Student: A loop tryptophan, just after two isoleucines, marks the site on our target, a DUF2147 domain-containing protein from Alphaproteobacteria.

The target is MLTMLFAMAAAAQSADSVVGTWHSPVKNGIIDIQKCGSSLCGTLQSGDDIKANPAAKDVNNKDEAQRGRQLKGIQMLSGFSWDGSAWSGGKVYNPSDGGTYSGKITPVDANSLKLRGCIIWPACKTDTWTRVR

The starting binder, a nanobody, is EVQLLESGGGEVQPGGSLRLSCAASGFTFSRSVMSWYRQAPGKQREWVSTISPSDWIVYAESVKGRFTISRDNAKNTLYLQMSSLRAEDTAVYYCAKPVRTTIYGNRNQKLYWGQGTLVTVKP

Predicted structure:
């Protein structure tokens, strides 16, 4: 029955549902997520600092040679693998402190995902990102 | 040389408050993740709270709403404001930081530790 297939599809989220443009509550970041090989690539496109200064630089980067790059377009998400229910084992770069953190992205529904980041074991925090497009 | 020196411990009545301090040196404090841990007598050391350089803060469930972690980068000092203290909070409290800062959050992350400060909540 076509109706039963639609209901089943509506109840499940595919690994690819995380592709798109997302709003993060952290400094109102706008992140573009695309697949890159078998992983995800996420780039920072906007946020509070970029809106205040479109030429804002990655000044907190731990690598001094990288501090002159613009914040807009930096890669924030990399190294994820799909484990059957979530994108795990990934890395999340936070330009606010220059730190790279272990991360997990879990699709929730068509318009939301959860990003779990760990600062120091077992100190982890989960944020909900909402789809922009 | 990394140094972490805790202070502010002491005896307090149930429901009381204390503020712990951790004086830090030998590294760029403002760029480091900092944590508090505690160890009650006869128990394993347990995590209490962590703060990132961008004030990304996480608390253990047992202390949420009662403890506040903060940092003062001008003084290279980490703080733990403790309130509504209970007997179960009696422990030696340790300041800690990761040894390596390339990628945070690994289960096997090694830490530098302070010498600790004793907090005793009297019955």
């Amino acid at each position: 029955m076509l109706t039963m297939l639609f209901a089943m599809a509506a109840a499940a989220q595919s690994a690819d549902s995380v592709v798109g443009t997302w709003h993060s509550p952290v400094k109102n970041g706008i992140i573009d997520i695309q697949k890159c090989g078998s992983s995800l690539c996420g780039t920072l496109q906007s946020g509070d600092d970029i809106k205040a200064n479109p030429a804002a630089k990655d000044v907190n980067n731990k690598d001094e040679a990288q501090r002159g790059r613009q914040l807009k377009g930096i890669q924030m998400l990399s190294g994820f693998s799909w484990d059957g229910s979530a994108w795990s084992g990934g890395k999340v770069y936070n330009p606010s402190d220059g730190g790279t953190y272990s991360g997990k992205i879990t699709p929730v529904d068509a318009n939301s995902l959860k990003l779990r980041g760990c600062i120091i074991w077992p100190a982890c925090k989960t944020d909900t990102w909402t789809r922009v497009r | 040389e990394v140094q972490l020196l805790e202070s502010g411990g002491g005896e307090v009545q149930p429901g009381g408050s204390l503020r712990l301090s951790c004086a830090a040196s030998g590294f760029t404090f403002s760029r480091s993740v900092m944590s508090w841990y505690r160890q009650a007598p006869g128990k394993q050391r347990e995590w209490v709270s962590t703060i990132s350089p961008s004030d990304w803060i996480v608390y253990a469930e047992s202390v949420k709403g009662r403890f506040t972690i903060s940092r003062d980068n001008a003084k290279n000092t980490l703080y733990l404001q403790m309130s509504s203290l209970r007997a179960e909070d009696t422990a030696v409290y340790y300041c800690a930081k990761p040894v390596r800062t390339t990628i945070y959050g690994n289960r096997n992350q090694k830490l530098y530790w302070g010498q600790g400060t004793l907090v005793t909540v009297k019955p």

How do they meet?

Tutor: Structures and outcomes here are all computed, and no experiment supports them. Numbering runs sequentially along each chain, without an antibody scheme. The binder's CDR loops surround target Ile119 and Ile120, beside that tryptophan, Trp121, while framework Trp47 rests on target Pro122 and Ala123.

Student: What does mutating binder Ser52 to Asp and Gln109 to Leu do?

Tutor: Predicted binding is reduced. In CDR3, Leu109 packs more closely against target Ile120, but in CDR2, Asp52 loses serine's light contacts with target Asp97 and Tyr101. Repulsion between the aspartates is plausible, though neither mutation is isolated.

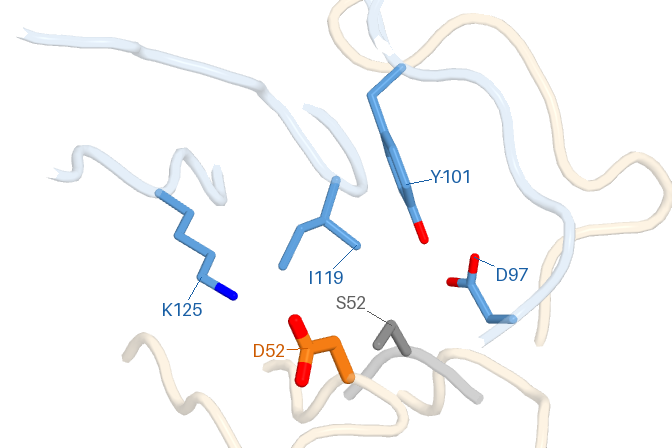
Binder Ser52 to Asp, old side chain gray and new orange, with target Asp97, Tyr101 and Ile119 in blue. Each close-up shows one of several predicted models, with close polar atoms joined by dashes; the text follows the consensus of the predictions, so the two can differ.

Student: And Val33 to Ile with Tyr104 to Ile?

Tutor: Predicted binding is about unchanged. In CDR1, Ile33 keeps target Ile119 but loses Ile120. In CDR3, Ile104 gives up hydrogen bonds to target Lys62, Thr100 and Ser102, which suggests they are dispensable. The starting design remains the incumbent.

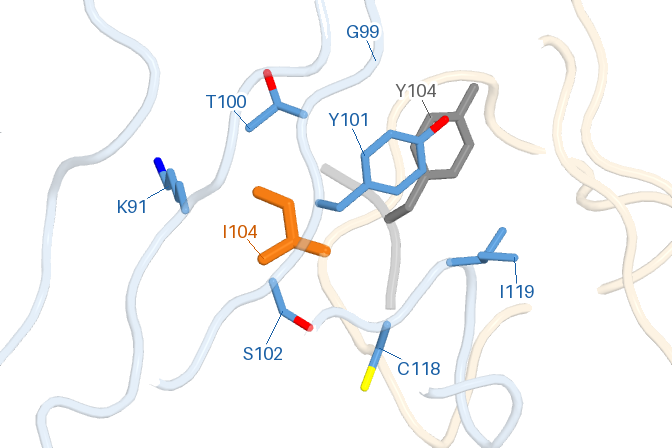
Binder Tyr104 to Ile, with target Thr100, Tyr101 and Ser102.

Student: What about Ser54 to Thr and Thr102 to Tyr?

Tutor: This pair is expected to enhance affinity and becomes the incumbent. Binder Thr54 still lies against target Ser96 and Asp97, without serine's hydrogen bonds. Binder position 102, which only grazed target Thr100, now forms a backbone hydrogen bond with it and contacts target Lys62 and Gly98. The ring may bury more surface, but the credit cannot be divided.

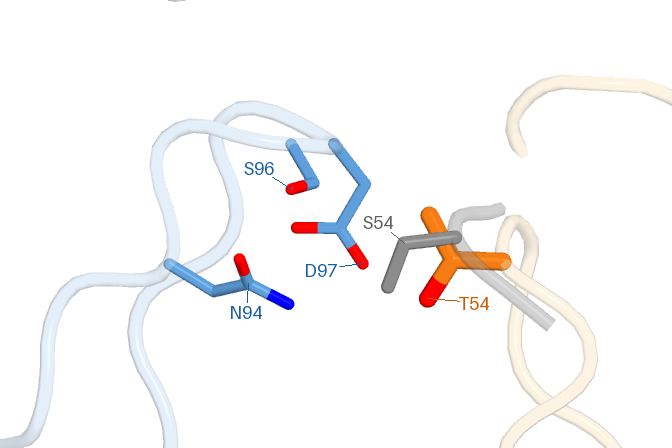
Binder Ser54 to Thr, with target Asn94, Ser96 and Asp97.

Student: From there, Tyr102 to Glu and Tyr104 to Pro?

Tutor: Together they reduce predicted binding. Binder Glu102 finds no lasting partner, and Pro104 loses backbone hydrogen bonds to target Thr100 and Ser102. Proline has no amide hydrogen to donate, though losing the ring at binder position 102 could matter too.

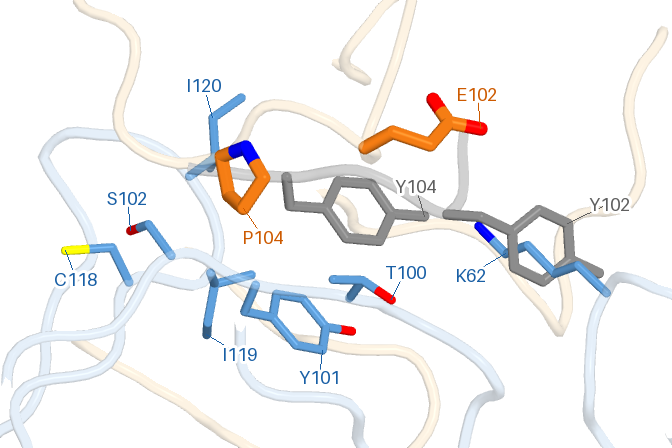
Binder Tyr102 to Glu and Tyr104 to Pro, with target Lys62, Thr100 and Ser102.

Student: How does Tyr104 to Lys fare alone?

Tutor: Predicted binding is improved, giving a new incumbent. The tyrosine lay against target Gly99, Tyr101 and Ile119, whereas lysine holds no stable contact. The benefit seems indirect, perhaps from CDR3 resettling: binder Thr101 now bonds to the backbone of target Thr100, and binder Tyr102 moves from target Lys62 toward Gly89, Gly90 and Lys91.

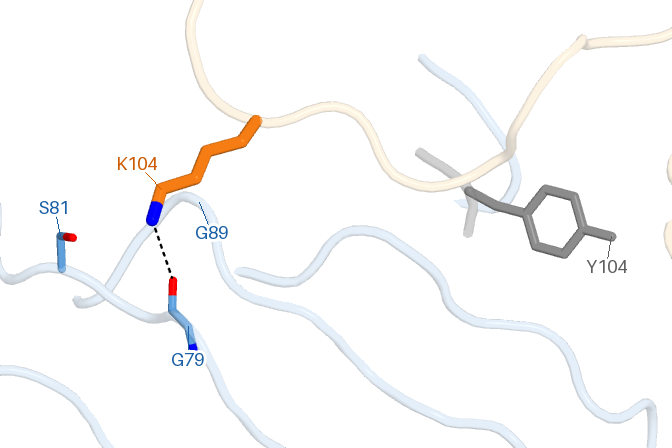
Binder Tyr104 to Lys, the old binder overlaid on the new pose, with target Gly79, Ser81 and Gly89.

Student: What follows from Val33 to Met plus Thr101 to Tyr?

Tutor: Expected affinity falls sharply. Binder Val33 touched target Ile119, and binder Thr101 held target Thr100 and Tyr101. The variant cannot be placed reliably, so crowding by the larger side chains is only a guess.

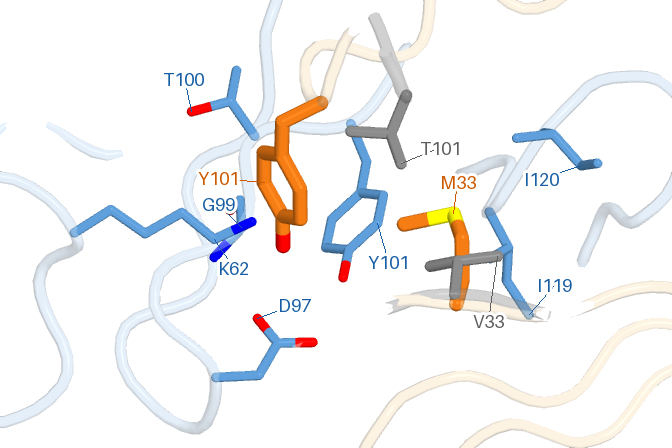
Binder Val33 to Met and Thr101 to Tyr, overlaid on the earlier pose, with target Thr100, Tyr101 and Ile119.

Student: And Trp56 to Ile, in CDR2?

Tutor: It is expected to reduce affinity. Tryptophan spans target Tyr101, Gly117, Cys118, Ile119 and Lys125. Isoleucine reaches target Gly99, Tyr101 and Ile119, and is probably too small to cover the original patch.

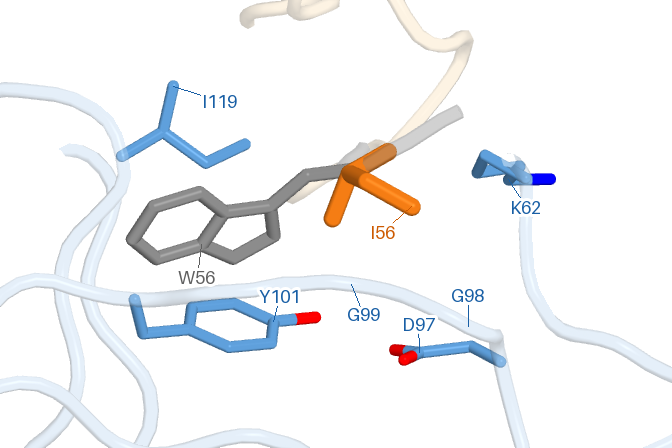
Binder Trp56 to Ile, the old binder overlaid on the new pose, with target Gly99, Tyr101 and Ile119.

Student: How about Thr50 to Ile with Leu111 to Arg?

Tutor: Predicted binding is greatly reduced. In CDR2, Ile50 adds target Ile120 to its contacts with Ile119 and Ala123, while in CDR3, Arg111 only brushes target Ile120, as leucine did. Binder Ser52 and Trp56 lose some packing. Either added bulk or a charge near this nonpolar patch could be responsible.

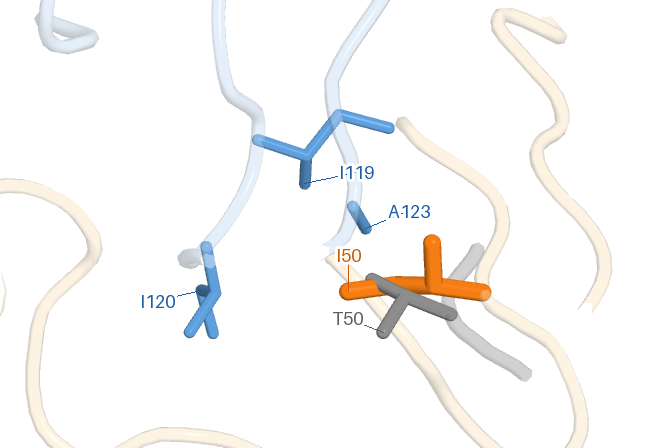
Binder Thr50 to Ile, with target Ile119, Ile120 and Ala123.

Student: What does Arg31 to Gln do in CDR1?

Tutor: It leaves predicted binding much the same, so the incumbent stays. Arginine bonds to the backbone of target Asn60 but sits near the like charge of target Arg67. Glutamine, just skimming target Lys62, removes both effects, which may cancel.

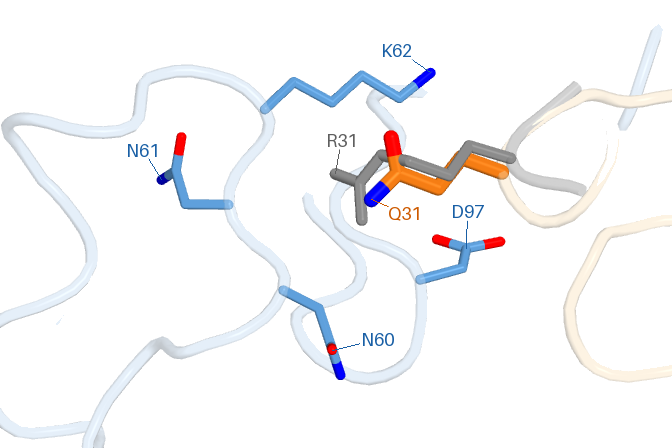
Binder Arg31 to Gln, with target Asn60, Asn61 and Lys62.

Student: And Gln109 to Tyr?

Tutor: A large loss of affinity is predicted. Tyrosine keeps the contact with target Ile120 and the bond to the backbone of Trp121, and adds packing against that tryptophan. However, binder Thr101 and Tyr102 lose their hydrogen bonds to the target, so fitting the ring may displace the rest of CDR3.

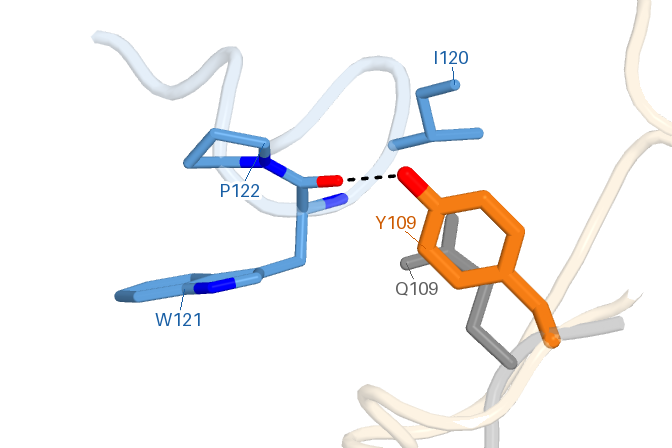
Binder Gln109 to Tyr, with target Ile120, Trp121 and Pro122.

Student: What of the trial pairing Ser35 to Ile with Ser52 to Arg?

Tutor: Predicted binding drops steeply. Binder Ser35 lightly touched target Ile120, and Ser52 sat against target Ile119. Larger residues may not fit there, but no trustworthy pose emerges to show it.

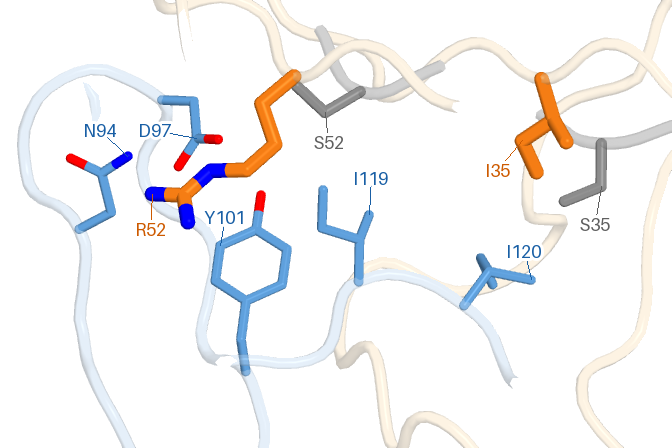
Binder Ser35 to Ile and Ser52 to Arg, with target Asp97, Ile119 and Ile120.

Student: And Pro53 to His?

Tutor: That is expected to reduce affinity greatly. Proline rests on target Asp97, while histidine settles against nothing, and binder Arg31, Thr54 and Thr101 also lose contacts. Proline's rigidity may hold CDR2 in shape.

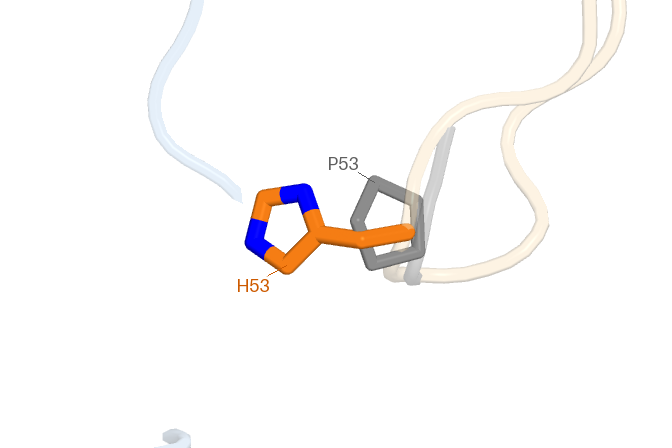
Binder Pro53 to His, the old binder overlaid on the new pose, with no target residue near enough to draw.

Student: What happens with Gln109 to Pro?

Tutor: Predicted binding is essentially unchanged, and the mutation is not kept. Proline retains target Ile120 but loses the bond to Trp121. New contacts may compensate, as binder Asn106 reaches target Arg116 and Trp121, and binder Lys104 meets target Gly89.

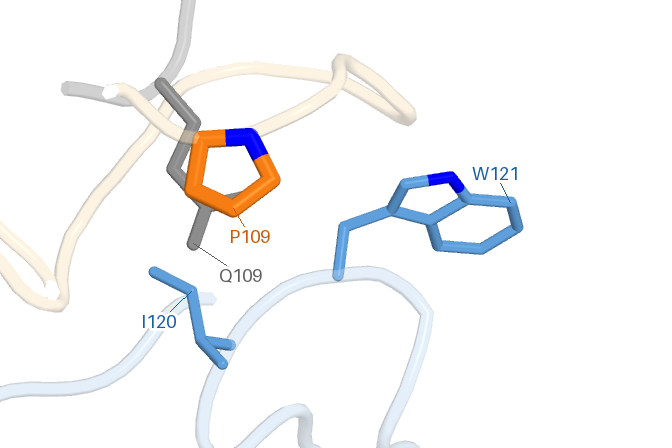
Binder Gln109 to Pro, with target Ile120 and Trp121.

Student: And Tyr102 to Ser with Arg107 to Pro?

Tutor: They strongly reduce predicted binding. Binder Tyr102 bonded to the backbone of target Gly89 and covered target Gly90, Lys91 and Thr100 through Ser102; serine merely grazes target Lys62. Binder Pro107 gains target Trp121 where arginine had no steady partner. The lost ring is a likely cause, though not isolated.

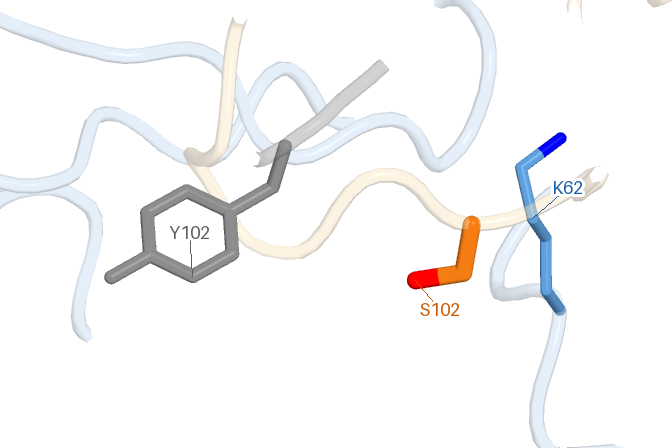
Binder Tyr102 to Ser, the old binder overlaid on the new pose, with target Lys62.

Student: How does Thr101 to Pro turn out?

Tutor: Modelled affinity is far lower. Proline loses the hydrogen bond to target Thr100 and the packing against target Tyr101, while binder Tyr102 lets go of target Gly89 and Gly90. Threonine probably helps position its neighbor.

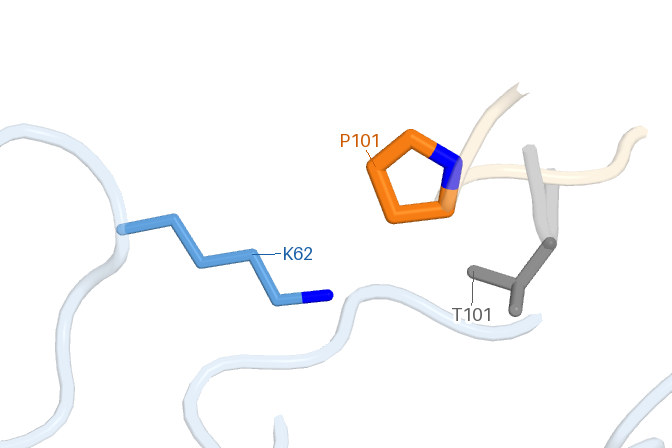
Binder Thr101 to Pro, the old binder overlaid on the new pose, with target Lys62.

Student: And Trp56 to Phe?

Tutor: Predicted binding is sharply reduced. Phenylalanine keeps target Tyr101, Ile119 and Lys125 but, like isoleucine, misses Gly117 and Cys118, suggesting that tryptophan's breadth matters. The contacts don't explain why it fares worse than isoleucine.

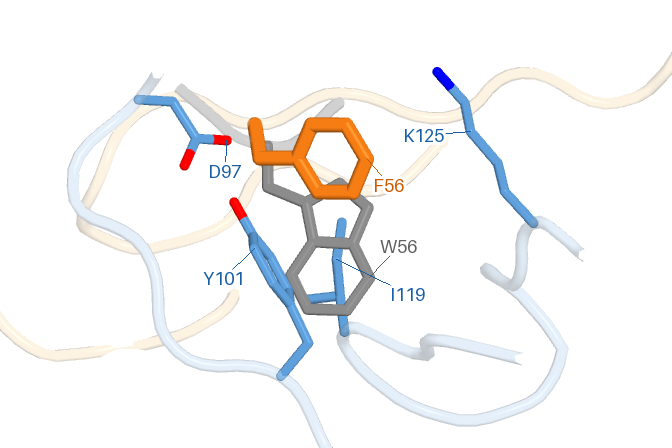
Binder Trp56 to Phe, the old binder overlaid on the new pose, with target Tyr101, Ile119 and Lys125.

Student: What about Ser52 to Arg by itself?

Tutor: It is expected to reduce affinity severely. Arginine keeps target Ile119, reaches target Tyr101 and forms a salt bridge with target Asp97. Yet binder Trp56 loses target Tyr101 and Cys118, and binder Arg31 loses its hydrogen bond. The long side chain seems to disturb more than it adds.

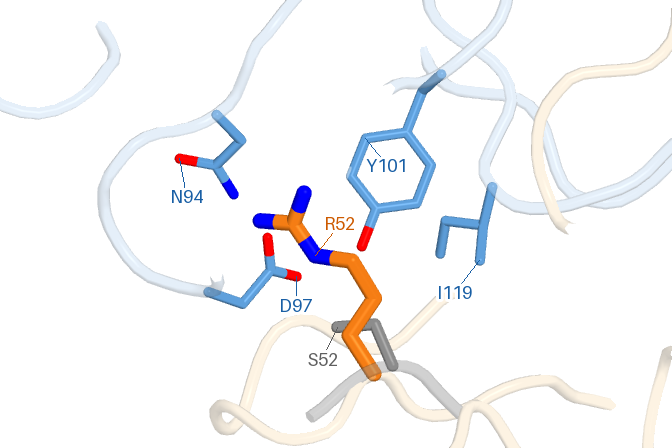
Binder Ser52 to Arg, with target Asp97, Tyr101 and Ile119.

Student: And Arg31 to Lys with Tyr102 to Thr?

Tutor: Predicted binding is much reduced. Neither replacement keeps a stable contact, so the bonds to target Asn60 and Gly89 disappear along with the ring's packing. The pose shifts, and binder Thr101 loses its hold. Since glutamine is tolerated at binder position 31, suspicion falls on losing the tyrosine.

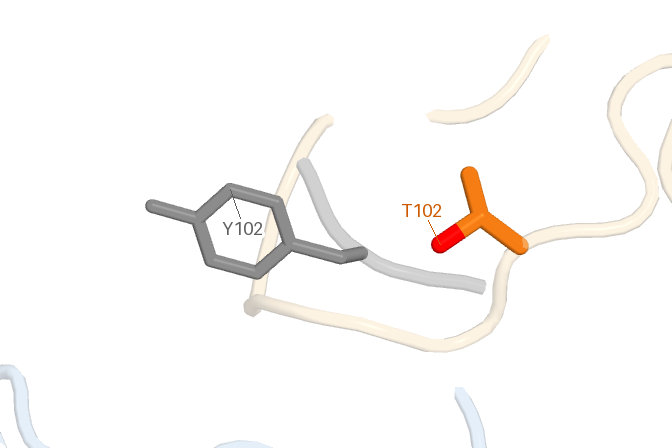
Binder Tyr102 to Thr, the old binder overlaid on the new pose, with no target residue near enough to draw.

Student: Which design is best overall?

Tutor: The incumbent carrying Ser54 to Thr, Thr102 to Tyr and Tyr104 to Lys. Its predicted binding is far better than the start's, with moderate confidence in the modelled interface.

Its sequence is EVQLLESGGGEVQPGGSLRLSCAASGFTFSRSVMSWYRQAPGKQREWVSTISPTDWIVYAESVKGRFTISRDNAKNTLYLQMSSLRAEDTAVYYCAKPVRTYIKGNRNQKLYWGQGTLVTVKP

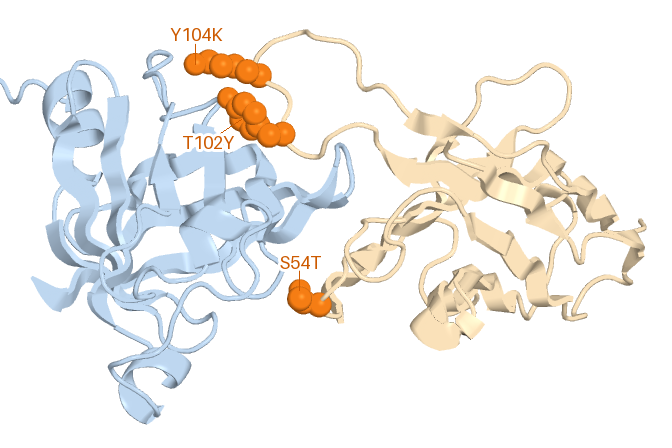
The final complex, target pale blue and binder pale orange, with side chains that differ from the start as orange spheres.

Student: So what does this target want from a binder?

Tutor: The predictions favor close packing around target Ile119, with a broad tryptophan at binder position 56 and, apparently, compact residues at 33, 50 and 52. Binder Pro53 and Thr54 sit against target Asp97. In CDR3, they favor Thr101 and an aromatic Tyr102, both bonding to target backbone, and lysine over tyrosine at 104. Binder position 109 accepts glutamine or proline beside target Ile120. They argue against shrinking binder residues 56 or 102, bulk at 52, histidine at 53, proline at 101 and tyrosine at 109. Even a new salt bridge or ring contact can come with lower predicted affinity when established contacts are lost.